Designing a nanobody against YgiN

The target is YgiN, a putative quinol monooxygenase from bacteria.

Target sequence: MIHVIATIRLQPGTRARFLEEFHGIVPDVHAEAGCIEYGPAVDLATDISAQPEVDENAVMVIEKWESLEHLKQHLQAPHMLTYRERVKDLVIETRVQILEPA

Starting nanobody: QVQLQESGGGLVQAGGSLRLSCAASGTIGSILYMGWYRQAPGKERELVAGINRNGRISYADSVKGRFTISRDNAKNTVYLQMNSLKPEDTAVYYCAVVARRPGSSTRYRDYWGQGTQVTVSS

Structure prediction before any mutation:
């Protein structure tokens, strides 16, 4: 079991349009072999001092997969390839952390 | 500590051309994206053209074939060549820059110019 955190930085003003496309693939991802959790999250503004400044143009994808091999299969899935083409002009950068339980 | 200076706007007749420029100065982290947005009275701000650090360019459908975005990395400057201008192109044009924060590997900052007016008369 592995955790994945993907941070997607979007061009300004496009987060709602990006999330519309992203929600379209979530059911397909949930149906993939080895998918335990998969969903988008955005910063929640709070008064907690340790929290960094909210970024209104970022989306974080919170994921859990049974194995690294399942994650690798996910990255090549047809719905992921199609989705990437649809959002490529909205995405400035993607950073990925792949983590194991400690 | 970051300043965006837009220039090149003005009044032009339909069919004419303008070239906008936006120079970024100050303490900027790694620039990831430079782009042009516009806002006409009573309308929402919309993307006109953008260019990523890797060179990927995007255009709004309404300007494809007429506008060209380019960048001079040595000067931290982005340009918008606007040809075959139409009255519908009348708007305030804003430069936007997305960069990593100086001294940070994980956080981003958006910078916006004050805008330059483009008016296209018929």
């Amino acid at each position: 079991m592995i955790h994945v955190i993907a941070t997607i930085r979007l061009q300004p003003g496009t987060r709602a349009r990006f999330l519309e496309e992203f929600h379209g693939i979530v059911p397909d991802v949930h149906a993939e072999a080895g998918c335990i959790e998969y969903g988008p999250a955005v910063d929640l503004a709070t008064d907690i001092s340790a929290q960094p400044e909210v970024d209104e143009n970022a989306v974080m994808v919170i994921e859990k997969w049974e194995s690294l091999e399942h994650l690798k299969q996910h990255l090549q899935a047809p719905h992921m390839l199609t989705y990437r083409e649809r959002v490529k002009d909205l995405v400035i950068e993607t950073r990925v952390q792949i983590l194991e339980p400690a | 500590q970051v300043q965006l200076q837009e220039s090149g706007g003005g009044l032009v007749q339909a069919g004419g051309s303008l070239r906008l420029s936006c120079a970024a100065s100050g303490t900027i982290g790694s620039i990831l994206y430079m782009g042009w947005y516009r806002q006409a009275p009573g309308k929402e701000r919309e993307l006109v053209a953008g260019i990523n650090r890797n060179g990927r360019i995007s255009y709004a459908d309404s300007v494809k074939g007429r506008f060209t975005i380019s960048r001079d990395n040595a000067k931290n400057t982005v340009y918008l060549q606007m040809n075959s201008l139409k009255p519908e192109d009348t708007a305030v044009y804003y430069c936007a820059v997305v960069a990593r924060r100086p001294g940070s590997s994980t956080r981003y900052r958006d910078y916006w110019g004050q805008g330059t007016q483009v008016t296209v008369s018929s």

The site on the target spans strand residues R9, L10, I92, E93 and R95, loop residues Q11, P12, E53, D55, N57 and V91, and helix residues K88 and D89. Numbering runs sequentially along each chain, without an antibody scheme. All structures and outcomes here are computed predictions, and real binding may differ.

Each candidate is made from the best design so far, the incumbent, and compared with it. Substitutions are always in the nanobody, and the residues they contact belong to the target.

1. Problem: N52 in CDR2 hydrogen-bonds to the target's V91 backbone, and V98 in CDR3 rests against P12 and I92. What does N52R+V98Y do? Solution: The candidate ranks better and becomes the incumbent. R52 bonds to the backbone of K88, D89 and V91 and touches I92. Y98 keeps valine's contacts, reaches R9 and N57, and hydrogen-bonds to D55. Both larger side chains plausibly help, although the nanobody's R100 loses its salt bridge to E93.

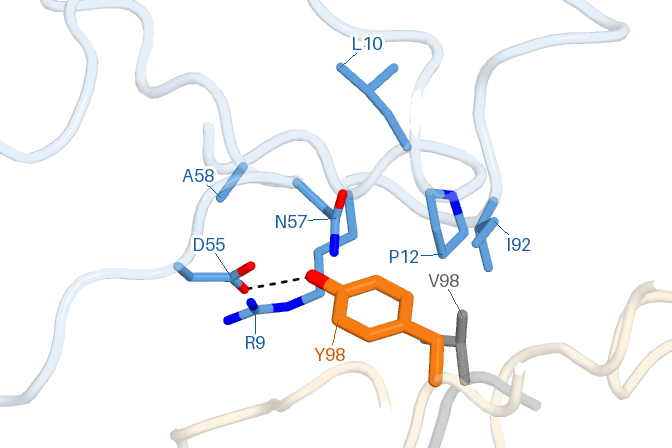
V98Y near target R9, P12, D55, N57 and I92, with the old side chain gray, the new one orange and target residues blue. In every panel, a dashed line is a polar contact in that particular model; a bond that most other predictions lack is treated as absent in the text.

2. Problem: R52 holds the target's backbone, Y98 spans R9 to I92, and R101 in CDR3 pairs with E53. How does R52K+Y98R+R101D fare? Solution: It ranks far worse, and the model finds no reliable placement. Lysine offers fewer hydrogen bonds, R98 might repel target R9, and D101 might repel E53, but these causes cannot be separated.

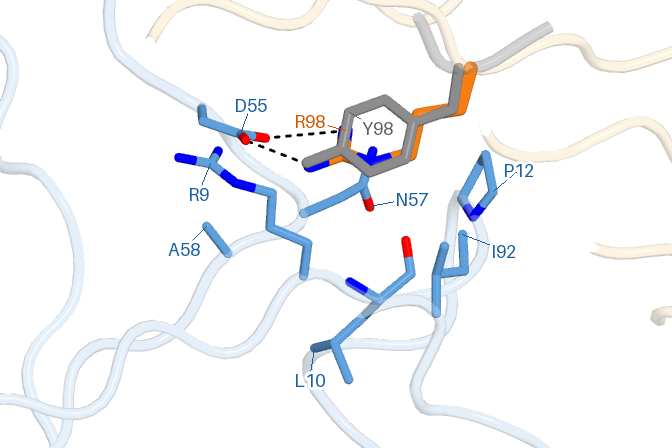
Y98R beside target R9, P12, D55, N57 and I92.

3. Problem: S30 in CDR1 has no lasting target contact, while R52 bonds to the backbone of K88, D89 and V91. What follows from S30I+R52Q? Solution: The pair is predicted to be helpful and is carried forward. Q52 keeps the D89 and V91 bonds and adds one to Q11, while the nanobody's R100 and Y108 regain bonds to E93. Glutamine's amide both donates and accepts hydrogen bonds, which may suit this spot. I30 stays clear of the target, though an indirect effect is possible.

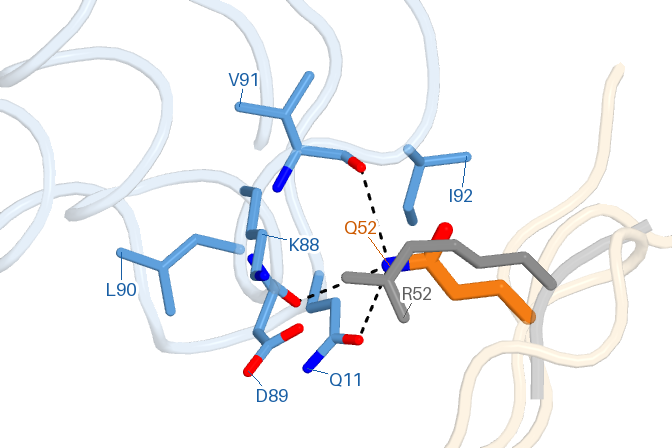
R52Q among target Q11, K88, D89, V91 and I92.

4. Problem: N54 in CDR2 makes no steady contact, Y98 bonds to target D55, and R101 pairs with E53. Where does N54G+Y98V+R101L rank? Solution: Far worse than the incumbent. V98 no longer reaches D55 or N57, neither G54 nor L101 holds the target, and the nanobody's Q52 lets go of Q11, D89 and I92. Losing polar contacts in several places probably accounts for the drop.

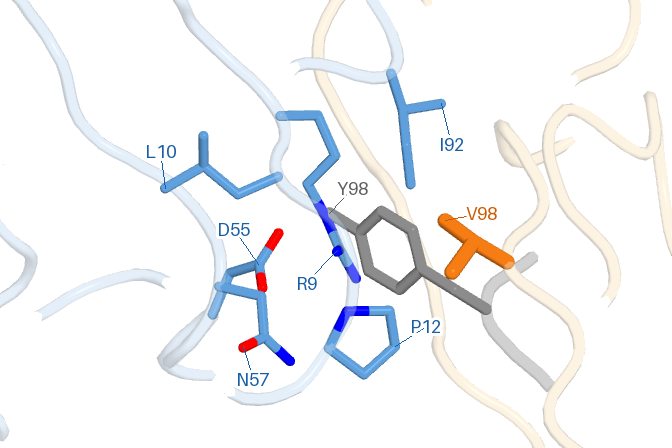
Y98V with target R9, P12, D55, N57 and I92.

5. Problem: In CDR3, Y98 bonds to target D55, R100 pairs with E93 near R95, and R109 grazes E53. What is expected of Y98F+R100Y+R109M? Solution: By the model, this candidate is much less likely to bind, and its position is uncertain. Phenylalanine lacks the hydroxyl for D55, and both arginine charges are gone, so the acidic residues may be short of partners.

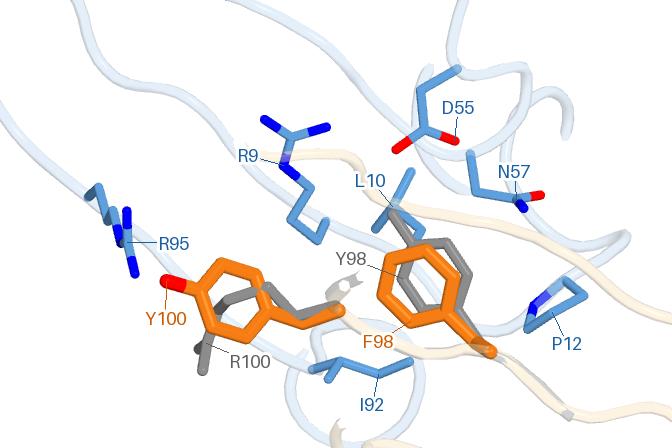
Y98F and R100Y laid onto the incumbent's pose, near target D55, I92 and R95.

6. Problem: In CDR3, the S105 backbone bonds to target R95, while Y108 lies against R9 and E93 and hydrogen-bonds to the latter. What comes of S105G+Y108I? Solution: The change is predicted to be very harmful. G105 loses its contact and I108 touches only R9. Isoleucine cannot hydrogen-bond to E93, and glycine may loosen the loop.

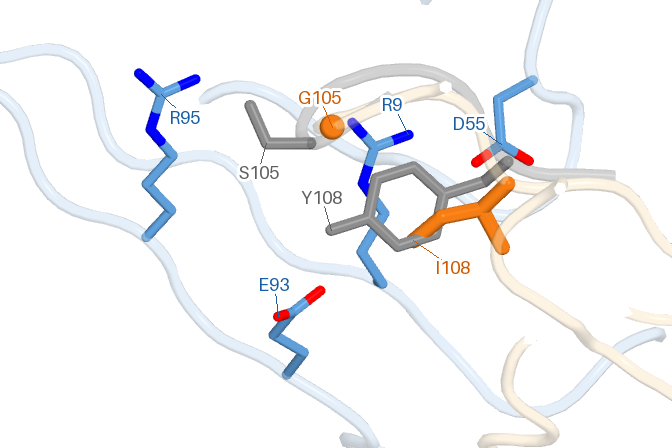
Y108I and S105G with target R9, D55, E93 and R95.

7. Problem: Y33 in CDR1 sits against target Q11, P12 and I92, and Y98 shares the last two. How does Y33F+Y98M compare? Solution: It ranks far worse. F33 preserves the packing, whereas M98 gives up R9 and the D55 hydrogen bond. That makes methionine, flexible and without a hydroxyl, the likelier cause.

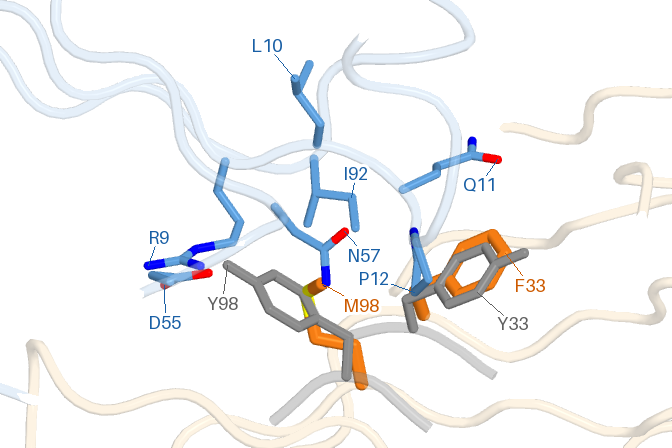
Y98M and Y33F around target R9, Q11, P12, D55 and I92.

8. Problem: Y33 covers target Q11, P12 and I92, and Y108 covers R9 and E93. What happens with Y33S+Y108Q? Solution: Binding becomes much less likely, by the model. S33 bonds to Q11 and still touches I92 but leaves P12, while Q108 bonds to R9 but leaves E93. The nanobody's Q52 also loses its Q11 and D89 bonds. The new hydrogen bonds apparently cannot replace the two rings.

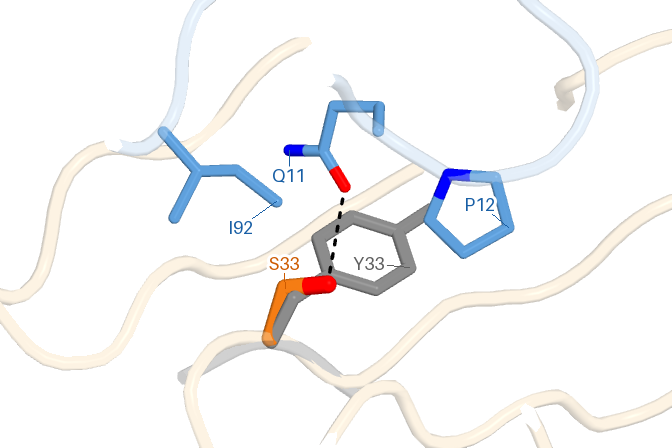
Y33S beside target Q11, P12 and I92.

9. Problem: L32 in CDR1 touches target I92, Y108 bonds to E93, and R109 brushes E53. What is the effect of L32I+Y108R+R109Q? Solution: The candidate ranks far worse, with no dependable docking arrangement. Arginine at 108 could pair with E93 but might also repel R9. Without a trustworthy structure, that remains a guess.

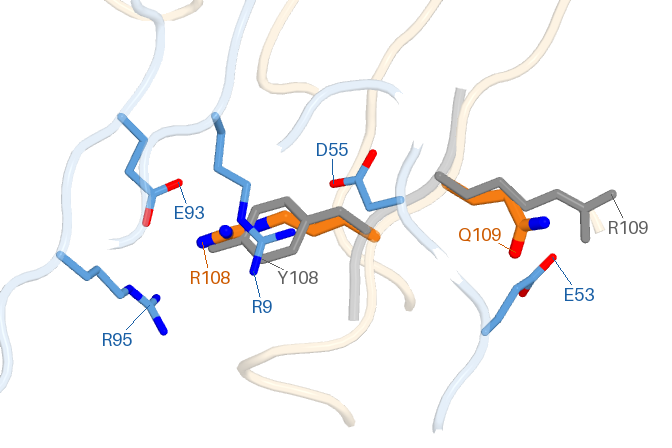
Y108R and R109Q laid onto the incumbent's pose, near target R9, E53 and E93.

10. Problem: Y98 and Y108 hydrogen-bond to target D55 and E93, respectively, and both touch R9. What does Y98T+Y108F bring? Solution: The pair is predicted to be harmful. T98 touches only I92, and F108 keeps its packing but loses the hydrogen bond. The retained ring and a new salt bridge from the nanobody's D110 to R9 may limit the damage.

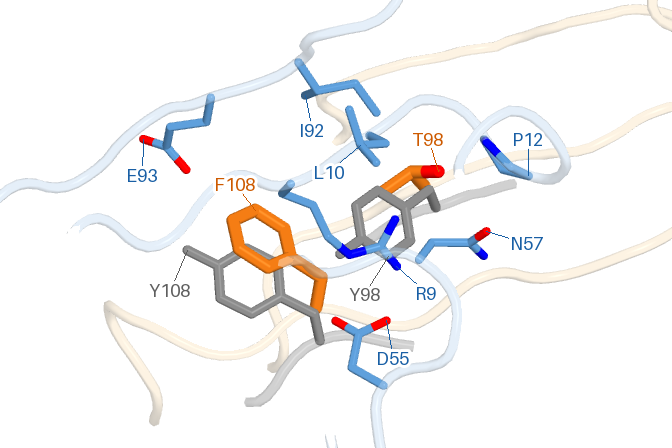
Y98T and Y108F with target R9, D55, I92 and E93.

11. Problem: L32 touches target I92, and T106 in CDR3 only skims R9 and R95. How does L32V+T106Y rank? Solution: About the same, so the incumbent stays. V32 still meets I92. Y106 packs against R95, hydrogen-bonds to it, and bonds through its own backbone to R9. The contacts do not explain why these additions bring no gain.

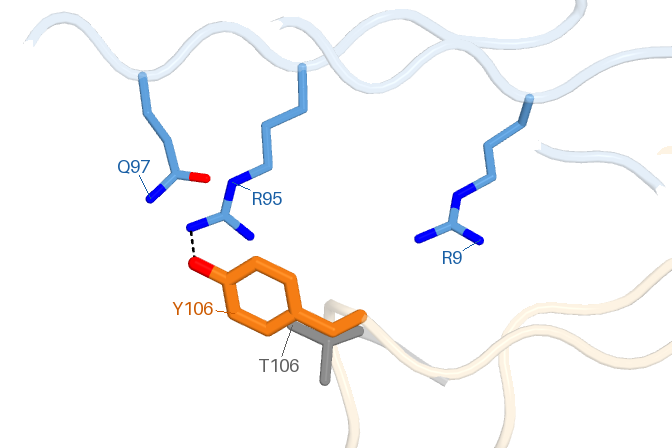
T106Y near target R9, R95 and Q97.

12. Problem: Q52 links target Q11 to the D89 and V91 backbone, and Y98 reaches D55. What results from Q52N+Y98L? Solution: The model finds this candidate much less likely to bind. N52, one carbon shorter, touches I92 without those hydrogen bonds, and L98 makes only glancing contacts. The nanobody's R100 and Y108 also lose E93. Both replacements seem too short to make the same connections.

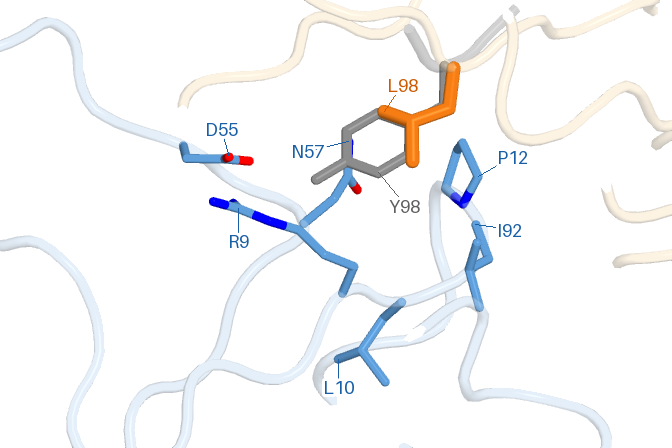
Y98L among target R9, P12, D55, N57 and I92.

13. Problem: S58 in CDR2 grazes target Q11, Y98 bonds to D55, and D110 in CDR3 brushes P12 and N57. What about S58T+Y98F+D110R? Solution: The set is predicted to be very harmful, and no convincing complex emerges. The missing hydroxyl at 98 is again a suspect, as is the charge reversal at 110, where aspartate sometimes pairs with target R9.

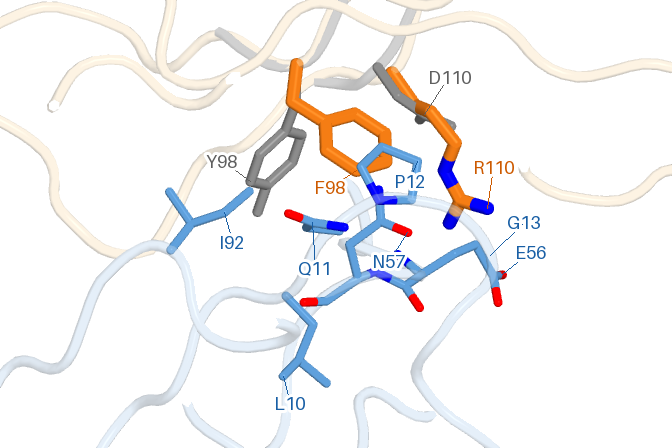
Y98F and D110R laid onto the incumbent's pose, near target P12, N57 and I92.

14. Problem: Q52 bonds to target Q11, D89 and V91, its CDR2 neighbour R56 pairs with D89, and Y108 bonds to E93. Where does Q52W+R56Q+Y108E lead? Solution: It ranks far worse, and the nanobody docks differently. W52 lies against L81, T82 and E85, bonding to T82. Q56 skims E85 and K88, and E108 pairs with R86. Tryptophan's bulk and the lost salt bridge may both disfavor the original arrangement.

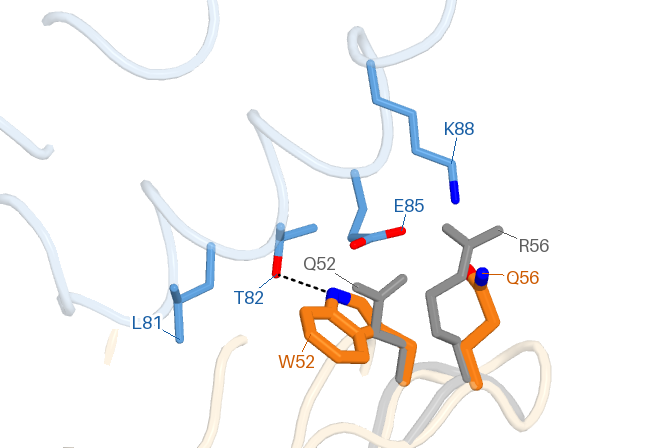
Q52W and R56Q near target L81, T82, E85 and K88, with the incumbent laid onto the candidate's pose.

15. Problem: Y33 and Y98 both rest on target P12 and I92, while Y108 lies along R9 and E93. How does Y33D+Y98L+Y108H do? Solution: It is far less likely to bind, by the model, which cannot place it with confidence. Aspartate probably suits the nonpolar P12 and I92 poorly, but replacing three tyrosines together obscures each one's share.

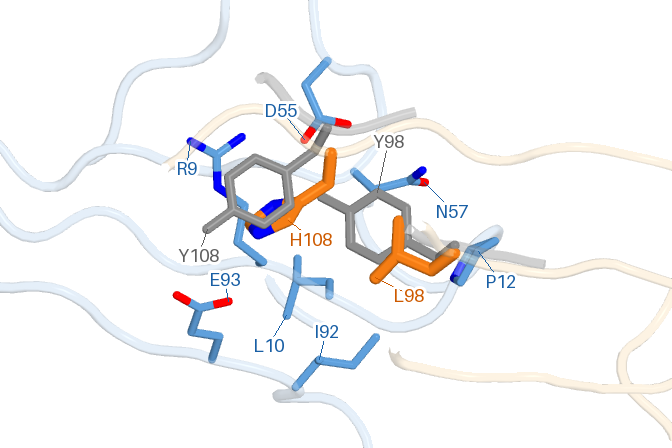
Y98L and Y108H laid onto the incumbent's pose, near target R9, P12, D55, I92 and E93.

16. Problem: Y33 packs against target Q11, P12 and I92, and Y108 bonds to E93. What does Y33M+Y108E yield? Solution: The candidate ranks worse. M33 keeps the same partners. E108 forms a salt bridge with R9 but sits close to the acidic D55 and E93, so repulsion may offset the attraction. The nanobody's Q52 also loses its Q11 and D89 bonds.

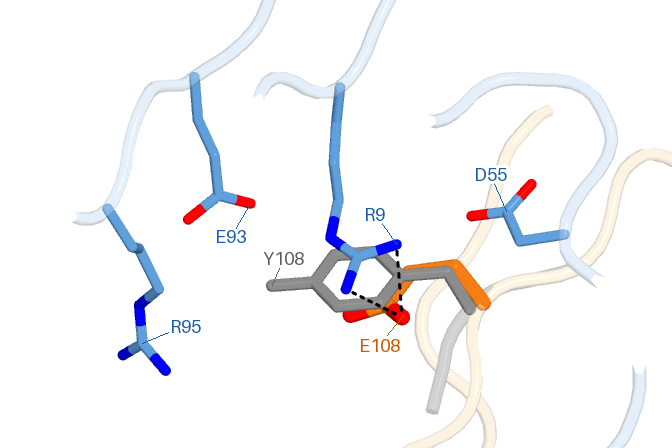
Y108E among target R9, D55, E93 and R95.

17. Problem: L32 touches target I92, Y33 covers Q11, P12 and I92, and N54 has no lasting contact. What is predicted for L32V+Y33F+N54S? Solution: The set is predicted to be helpful and becomes the incumbent. V32 and F33 keep the same partners, and S54 stays off the target. Elsewhere, the nanobody's S58 bonds to Q11 and its T106 backbone to R9. A subtly improved fit is plausible, though no single substitution can be credited.

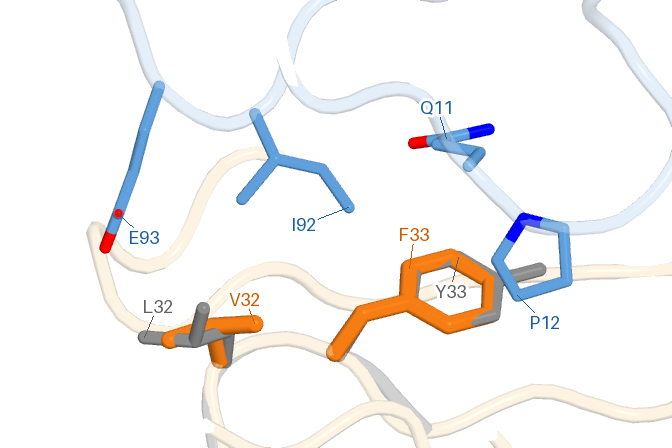
Y33F and L32V with target Q11, P12, I92 and E93.

Candidate 17 is the best overall, ranking far better than the start with a confidently predicted interface. It carries S30I+L32V+Y33F+N52Q+N54S+V98Y.

Final nanobody: QVQLQESGGGLVQAGGSLRLSCAASGTIGIIVFMGWYRQAPGKERELVAGIQRSGRISYADSVKGRFTISRDNAKNTVYLQMNSLKPEDTAVYYCAVYARRPGSSTRYRDYWGQGTQVTVSS

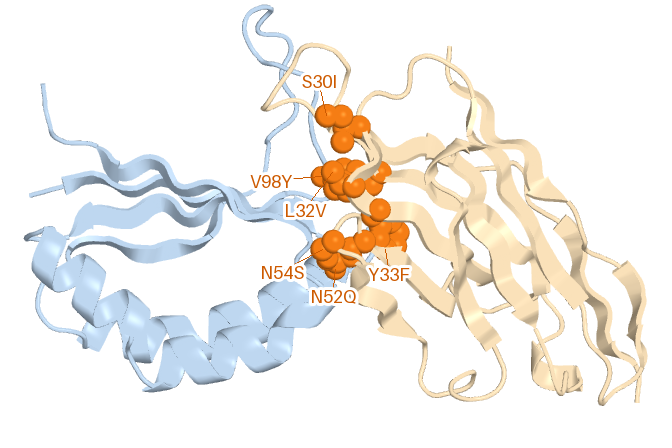
The final complex, with the target pale blue, the nanobody pale orange and side chains that differ from the start as orange spheres.

The predictions favor nonpolar cover for target P12 and I92, surrounded by hydrogen bonds. In the nanobody, that means valine or leucine at 32 and a ring at 33, whose hydroxyl appears dispensable, with framework Y37 bonding to the P12 backbone. Glutamine at 52 links Q11 to the D89 and V91 backbone, S58 also bonds to Q11, and the T106 backbone meets R9. Arginines at 56 and 100 pair with D89 and E93.

The model most consistently favors tyrosine at nanobody positions 98 and 108, where the rings flank target R9 and the hydroxyls reach D55 and E93. Every candidate replacing either ranks lower, although each also carries other substitutions. The predictions argue against losing these tyrosines, placing small polar or acidic residues at 33, shortening or greatly enlarging Q52, and adding charge at 98 or 108, where the target presents both signs close together.